Q: The target is the KTSC domain-containing protein from Rhizobium rhizogenes, with this sequence: MEYYSLRSSLVRNILYDENAGNLDLFFVNGEIRCFSDVPKDVIRKLTQSKSPGRYYMRAIRDKYPRR

The starting antibody Fv, numbered sequentially along its heavy (H:) and light (L:) chains, is: VH: QVQLVESGGGLVQPGGSLRLSCAASGFTFSDRAISWVRQAPGKGLEWVSAIEGSGGSTYYADSVKGRFTISRDNSKNTLYLQMNSLRAEDTAVYYCARTVELRGRFIFMDVWGQGTLVTVSS VL: QSALTQPASVSGSPGQSITISCTGTSSDFSNGFGVSWYQQHPGKAPKLMIYGVRLRPSGVSNRFSGSKSGNTASLTISGLQAGDEADYYCSSYDSSKKIWVFGTGTKVEIK

Here is the predicted structure of the unmutated complex.
């Protein structure tokens, strides 16, 4: 699993496993949200975003299956 | 391929010292917290120590505080455990384990090494 | 350092389901990111099976499931197979004491 720290007031860290496209987001409030079928390119965009929290809301939150 | 390899175990007398190493490969070592976990023969797992990716914060179980020192050299992708004033109850297999850490809270250990045996005996 | 309480052993027949309990205090579970479970075959390193109470890493069979109610976490193994015979440990971070806590371990036996 790949682990990233984000510059975001909403999402502190992510875990990504590209075998199943599994993305786990660790929120600042202690909540964990988990998604499947997330392409690696989305992880690249999320981690390179100037506003990862906004990118999450626009491109991830309502687009990929929850698990 | 993510890998952790422990070394430096052996036989040592009570009161002696030993330094363990854990060589990491296949990931960005400085991004990850790492823990030492030990297992006495026929017994369960016991957490020993952890260090944040930067090396700035270290954590110890009460059973080893003041005797063991965790450190890391991020330029060599290597974790260390200096064990001083060793006792018979420190006899165990010592594992290093890559740890997910958030704001000083350790969550789980996703990759483990094979372990190195430390025997403290006269 | 305290340990989370697990039964010493649990046994089952091939194809059956078994459940391993893991009980602690509210402090033991104060992490907020849940409980993890580790499988260990004799002479081998532990392997992460479950994190965040119920999540499986890639490559872990969906026969393994986790849950938690109050201060008791559970690991359920369905479709029990010979390869599941191992020791199982739960773990949680005690944020008040800033220490990891492992369970006492459970040996799973196939009969």
């Amino acid at each position: 699993m790949e682990y990233y720290s984000l510059r975001s007031s909403l999402v502190r860290n992510i875990l990504y496993d590209e075998n199943a496209g599994n993305l786990d987001l660790f929120f600042v409030n202690g909540e964990i949200r988990c998604f499947s079928d997330v392409p690696k390119d989305v992880i690249r965009k999320l981690t390179q975003s100037k506003s990862p929290g906004r990118y999450y809301m626009r491109a991830i939150r309502d687009k990929y299956p929850r698990r | 391929q993510v890998q952790l390899v422990e070394s430096g175990g052996g036989l040592v007398q009570p009161g002696g010292s030993l330094r363990l190493s854990c060589a990491a490969s296949g990931f960005t070592f400085s991004d990850r917290a790492i823990s030492w976990v030990r297992q006495a023969p026929g017994k369960g797992l016991e957490w020993v120590s952890a260090i944040e990716g930067s090396g700035g914060s270290t954590y110890y179980a009460d059973s080893v505080k003041g005797r063991f020192t965790i450190s890391r050299d991020n330029s060599k992708n290597t974790l260390y455990l200096q064990m001083n004033s060793l006792r018979a109850e420190d006899t165990a297999v010592y594992y290093c384990a890559r740890t997910v850490e958030l704001r000083g809270r350790f969550i789980f250990m996703d990759v483990w090494g094979q372990g190195t045996l430390v025997t403290v005996s006269s | 350092q305290s340990a989370l309480t697990q039964p010493a052993s649990v046994s089952g027949s091939p194809g059956q389901s078994i459940t391993i309990s893991c009980t602690g205090t509210s402090s033991d579970f104060s992490n907020g990111f849940g409980v993890s479970w580790y499988q260990q075959h004799p002479g081998k390193a532990p392997k992460l099976m479950i994190y965040g109470v119920r999540l499986r890493p890639s490559g872990v069979s969906n026969r393994f499931s986790g849950s938690k109610s109050g201060n008791t976490a559970s690991l359920t193994i369905s479709g029990l197979q010979a390869g599941d015979e191992a020791d199982y440990y739960c773990s949680s971070y005690d944020s008040s004491k800033k220490i990891w806590v492992f369970g006492t371990g459970t040996k799973v036996e196939i009969k």

A: Every structure and effect described here comes from computational prediction, not measurement.

Q: What does H:F108E with L:F33I do to the interaction with the target?

A: It is predicted to loosen it. In the starting design, our reference, H:F108 in CDR-H3 packs against target L15 and L:F33 in CDR-L1 against target F26. The mutant has no reliable pose. A carboxylate beside leucine is a plausible cost, but either mutation could be responsible.

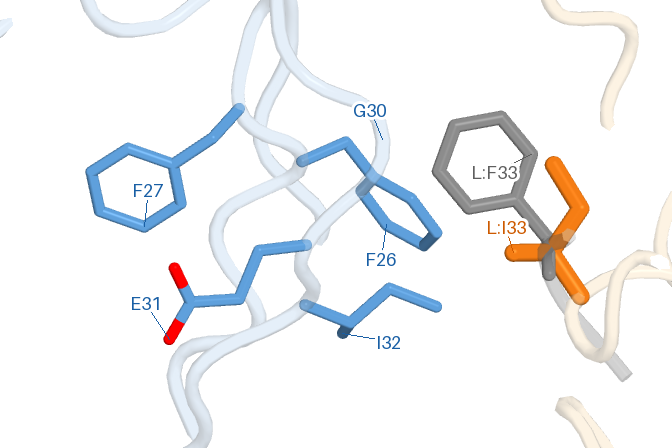
L:F33I near target F26, G30 and I32, with the old side chain gray, the new one orange and target residues blue. Each close-up shows one of several predicted models, with close polar atoms joined by dashes; a bond that most other predictions lack is treated as absent in the text.

Q: Would H:R32Y be a gain or a loss for binding?

A: Neither, by prediction. This CDR-H1 arginine rests against target Y3, whereas tyrosine hydrogen-bonds to the backbone of target M1. One contact apparently makes up for the other, and the reference stays.

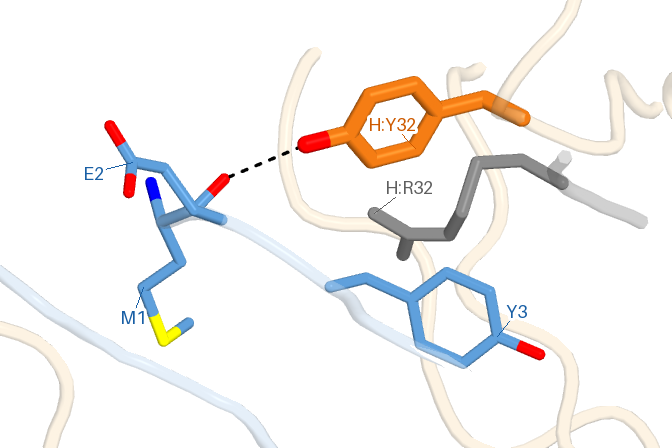
H:R32Y beside target M1, E2 and Y3.

Q: True or false: H:V100I with L:Y51T would boost affinity.

A: False; predicted affinity goes down. H:V100 in CDR-H3 lies against target Y3 and L15. The framework residue L:Y51 packs on target M1 and D24 and hydrogen-bonds to D24 and R67. The mutant cannot be placed with confidence. Threonine is probably too short to replace tyrosine, and isoleucine may crowd its site, but this pair cannot separate the two effects.

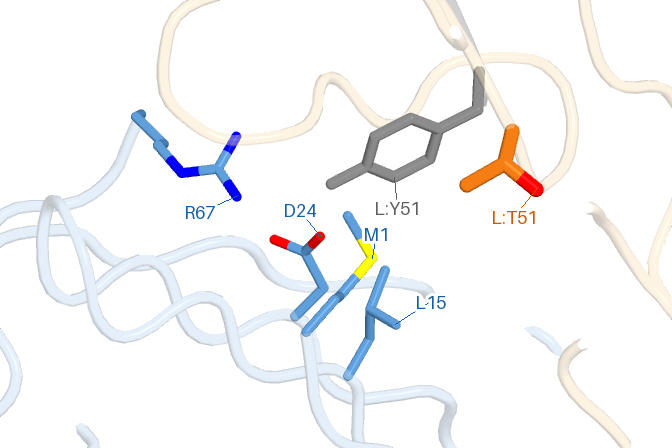
L:Y51T with target M1, L15, D24 and R67.

Q: Does H:D110I with L:F33I make the antibody bind better?

A: No, predicted binding stays about the same, so neither is kept. H:110 in CDR-H3 only grazes target M1 with either side chain. L:I33 retains the contact with target F26 and adds I32, while H:V100 loses L15. Since isoleucine is tolerated at L:33 here, H:F108E becomes the likelier cause of the first mutant's loss.

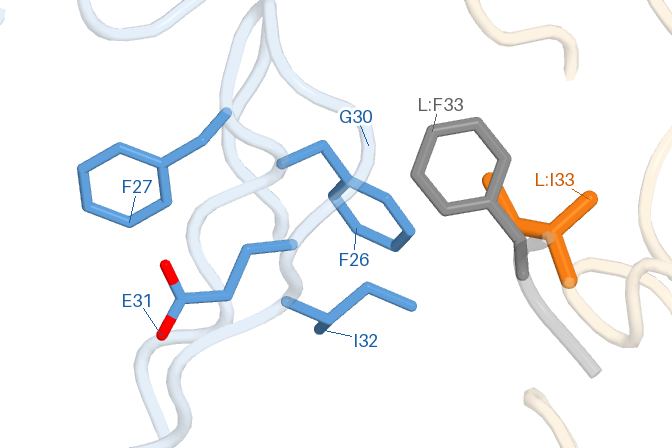
L:F33I facing target F26, G30 and I32.

Q: Does H:R103K with L:F33L reduce the hold on the target?

A: No, the modelled hold is essentially unaffected, and the reference stands. H:R103 in CDR-H3 packs against target R12, bringing like charges close. Lysine keeps the packing without that close approach, though it is still positive. L:L33 touches target F26 and I32, again suggesting that an aliphatic side chain can serve there.

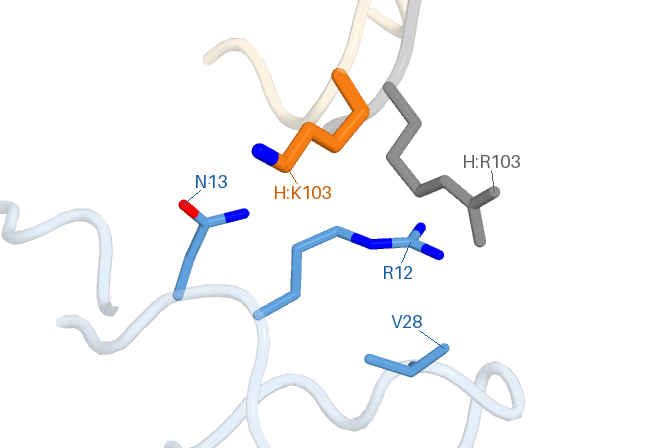
H:R103K near target R12, N13 and V28.

Q: What is the expected effect of H:R103W with L:G32P?

A: It is expected to enhance binding, and this mutant becomes the reference. Tryptophan keeps the packing on target R12, removes the like-charge pairing and reaches target V28, although H:R32 loses its contact with Y3. An aromatic ring generally suits an arginine neighbor. L:32 makes no lasting target contact before or after, but proline could stiffen CDR-L1, so the credit may be shared.

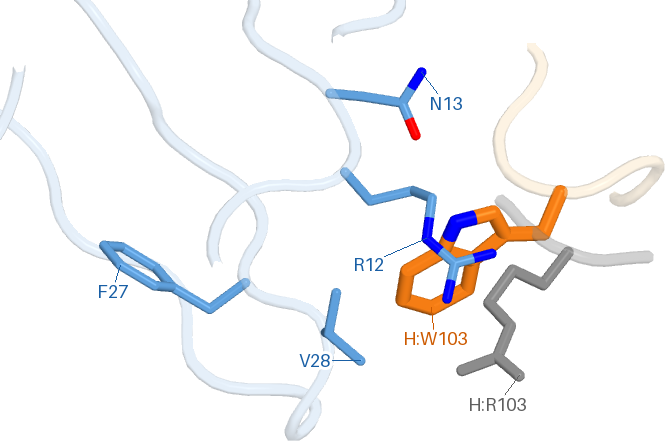
H:R103W among target R12, N13, F27 and V28.

Q: What does L:F33V with L:S58R do to the interaction?

A: It is predicted to loosen it greatly, leaving no trustworthy pose. In the reference, L:F33 covers target F26, G30 and I32, and L:S58 in CDR-L2 hydrogen-bonds to target D17. Valine may be too small for that patch. Arginine complements aspartate in charge, but may be too long for a spot that serine fits.

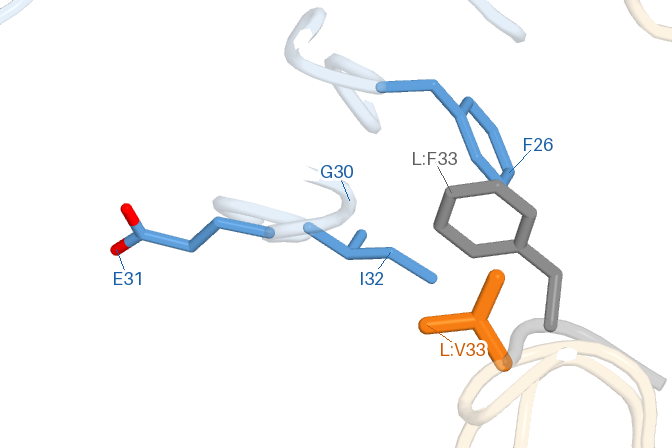
L:F33V near target F26, G30, E31 and I32.

Q: Would H:V100I alone be a gain or a loss?

A: A large predicted loss. Valine fits against target Y3 and L15, and with isoleucine no dependable pose emerges. The mutation adds just one methylene group, which suggests a tight space against these target strands. It may also have contributed to the earlier loss alongside L:Y51T.

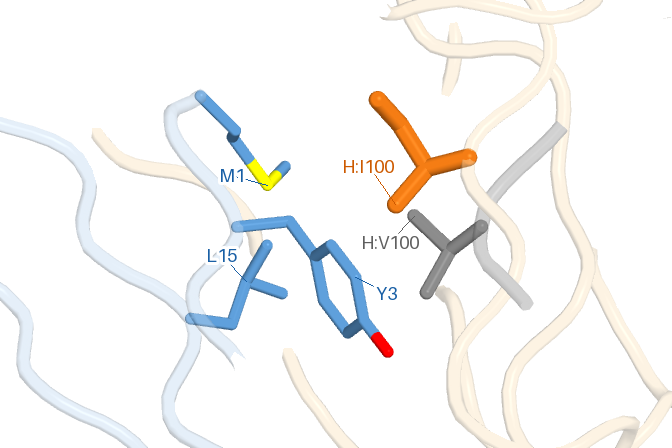
H:V100I beside target M1, Y3 and L15.

Q: True or false: H:R32H would boost affinity.

A: False; predicted affinity falls sharply. H:R32 now hydrogen-bonds to the backbone of target M1, and the histidine mutant has no convincing pose. Histidine may lack the reach that arginine and tyrosine have, though that one bond hardly explains so large a drop.

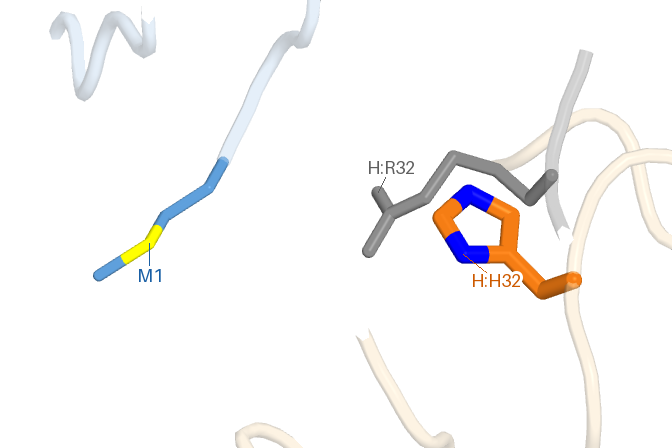
H:R32H near target M1.

Q: Does H:R98K with L:Y51F make the antibody bind better?

A: No, it is predicted to bind far worse, with its placement uncertain. H:R98 at the base of CDR-H3 only brushes target M1. Phenylalanine at L:51 keeps the ring but lacks the hydroxyl for hydrogen bonds to target D24 and R67. That is the more obvious cost, although lysine could also disturb the heavy-chain loop.

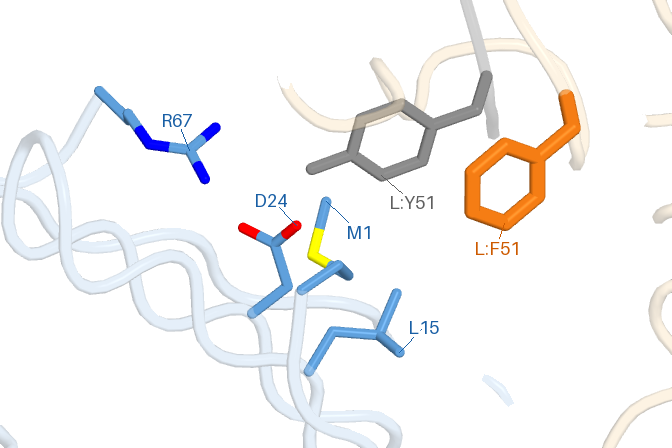
L:Y51F with target M1, L15, D24 and R67.

Q: Does H:I107A reduce the hold on the target?

A: No, the modelled hold becomes firmer, making this the new reference. Neither side chain at this CDR-H3 position touches the target consistently, but contacts shift around it. H:W103 gains a backbone hydrogen bond to target N13, H:R98 bonds to the M1 backbone, and H:R32 regains Y3. Meanwhile H:W103 leaves V28, L:F33 leaves F26, and L:Y51 stops packing on D24. The smaller side chain may let the loop settle differently.

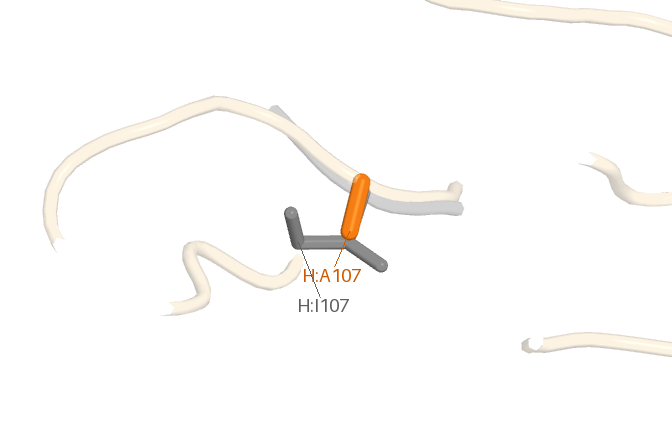
H:I107A, with no target residue close enough to be drawn.

Q: What is the expected effect of H:L102H with L:S58K?

A: It is expected to diminish binding greatly, and no reliable pose remains. H:L102 in CDR-H3 packs against target N13 and F26, while L:S58 makes backbone and side-chain hydrogen bonds to target D17. Histidine may be too polar for the first site and lysine too long for the second. As with arginine, a positive charge at L:58 brings no evident benefit.

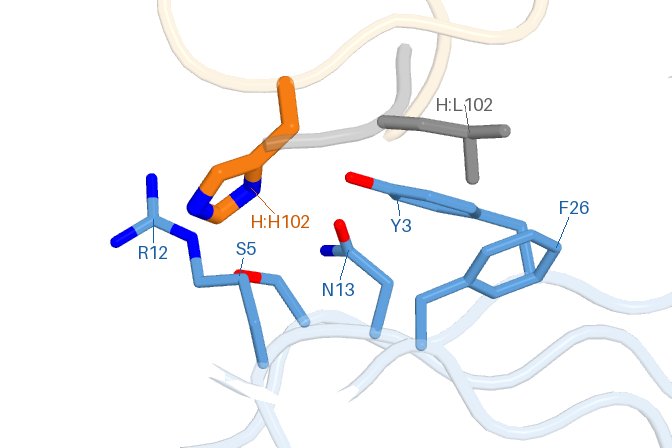
H:L102H laid onto the reference pose, near target Y3, R12, N13 and F26.

Q: What does L:G34N with L:L55I do to the interaction?

A: It is predicted to tighten it, and both mutations enter the reference. In CDR-L2, L:L55 touches target C34; isoleucine keeps that contact and adds I32, though L:S58 loses its backbone bond to D17. L:34 in CDR-L1 has no persistent target contact as glycine or asparagine. Broader hydrophobic packing is a plausible reason, but an indirect contribution from asparagine remains possible.

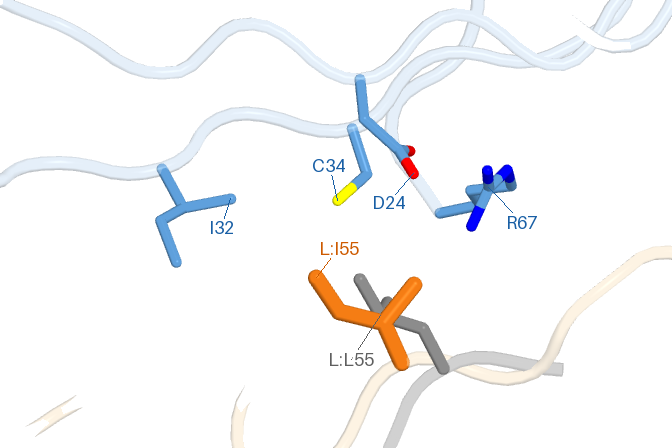
L:L55I near target D24, I32, C34 and R67.

Q: Would H:L102W with L:Y51I be a gain or a loss?

A: A large predicted loss, with no credible pose. H:L102 sits on target N13 and F26, where tryptophan may be too bulky. L:Y51 now packs against target M1 and L15 and hydrogen-bonds to D24, a bond the isoleucine side chain cannot make. Either change could account for the result.

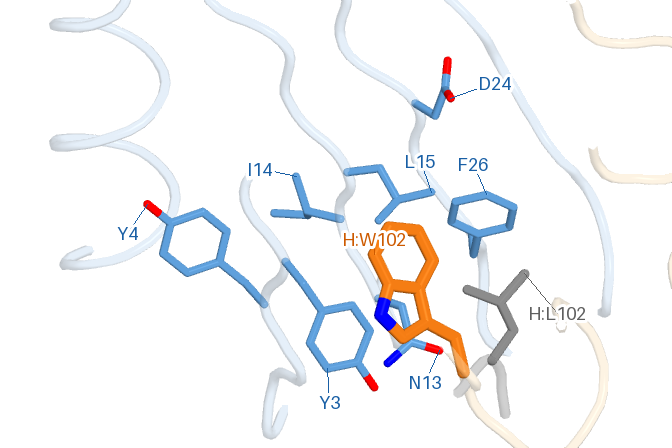
H:L102W laid onto the reference pose, near target Y3, N13, L15 and F26.

Q: True or false: H:R32Y would boost affinity in the current reference.

A: False; predicted affinity stays about level, so arginine remains. Tyrosine preserves the packing on target Y3 but gives up the bond to the M1 backbone, while L:I55 picks up target F26. Tolerating that lost bond suggests histidine's problem involves more than the bond alone.

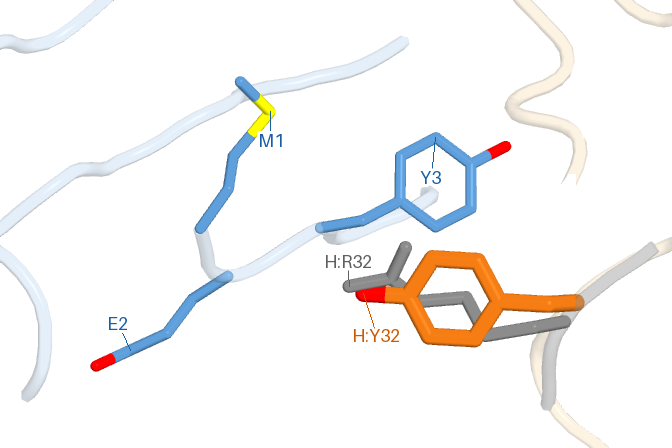
H:R32Y next to target M1, E2 and Y3.

Q: Does L:F33L with L:Y51M make the antibody bind better?

A: No, it is predicted to bind far worse. Leucine keeps the L:33 contact with target I32. Methionine keeps the L:51 packing on target M1 and L15 but loses the hydrogen bond to D24. New contacts, L:I55 with target F26 and a hydrogen bond from L:S58 to N22, do not compensate. Since L:F33L was tolerated in an earlier pair, losing the tyrosine is the likelier cause.

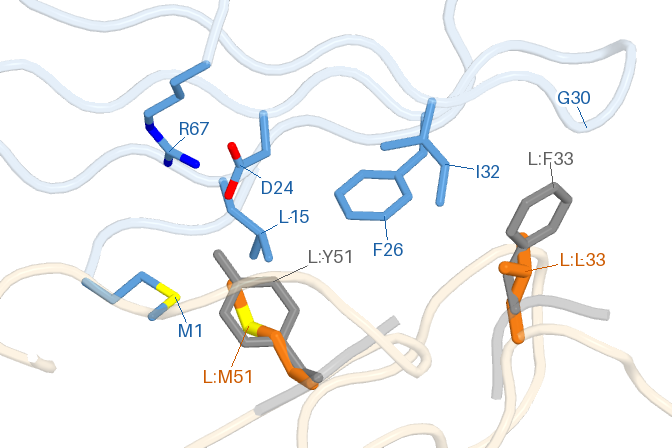
L:Y51M and L:F33L with target M1, L15, D24, F26 and I32.

Q: Which design is best overall?

A: The reference carrying H:R103W, H:I107A, L:G32P, L:G34N and L:L55I. It is predicted to bind far better than the start, with moderate confidence in the interface. Its sequence is: VH: QVQLVESGGGLVQPGGSLRLSCAASGFTFSDRAISWVRQAPGKGLEWVSAIEGSGGSTYYADSVKGRFTISRDNSKNTLYLQMNSLRAEDTAVYYCARTVELWGRFAFMDVWGQGTLVTVSS VL: QSALTQPASVSGSPGQSITISCTGTSSDFSNPFNVSWYQQHPGKAPKLMIYGVRIRPSGVSNRFSGSKSGNTASLTISGLQAGDEADYYCSSYDSSKKIWVFGTGTKVEIK

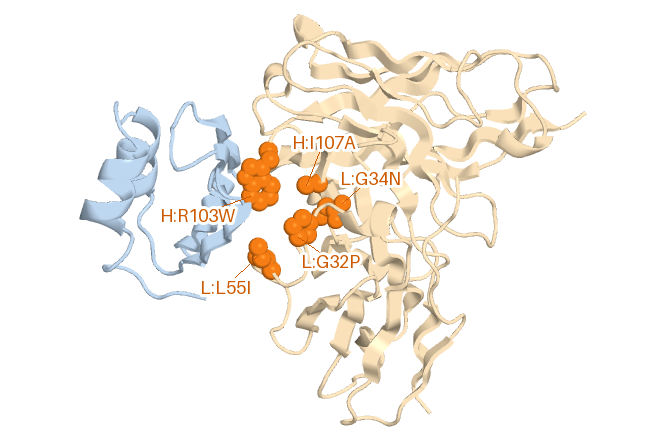
The whole final complex, with the target pale blue, the binder pale orange and side chains that differ from the start as orange spheres.

Q: What does this target want from a binder?

A: The predictions favor closely fitted hydrophobic side chains across its strands, supported by hydrogen bonds. In CDR-H3, that means compact H:V100 on target Y3, H:L102 on N13 and F26, and H:F108 on M1 and L15, with the H:E101 backbone bonding to Y3. An uncharged aromatic appears to suit H:103: the final tryptophan covers target R12, F26, G30 and I32 and hydrogen-bonds with N13 and the F27 backbone. Alanine is favored over isoleucine at H:107, and either arginine or tyrosine serves at H:32.

On the light chain, the predictions favor L:Y51 for both packing and its bond to target D24, small polar L:S58 at D17, and hydrophobic residues at L:33 and L:55 around I32 and C34. L:P32 and L:N34 accompany gains, but their own contributions are unknown.

The clearest things to avoid are H:V100I and H:R32H, each a large predicted loss alone. Replacing L:Y51 or H:L102, putting a long basic residue at L:58, valine at L:33, lysine at H:98 or glutamate at H:108 also looks unfavorable, though that evidence comes only from paired mutations.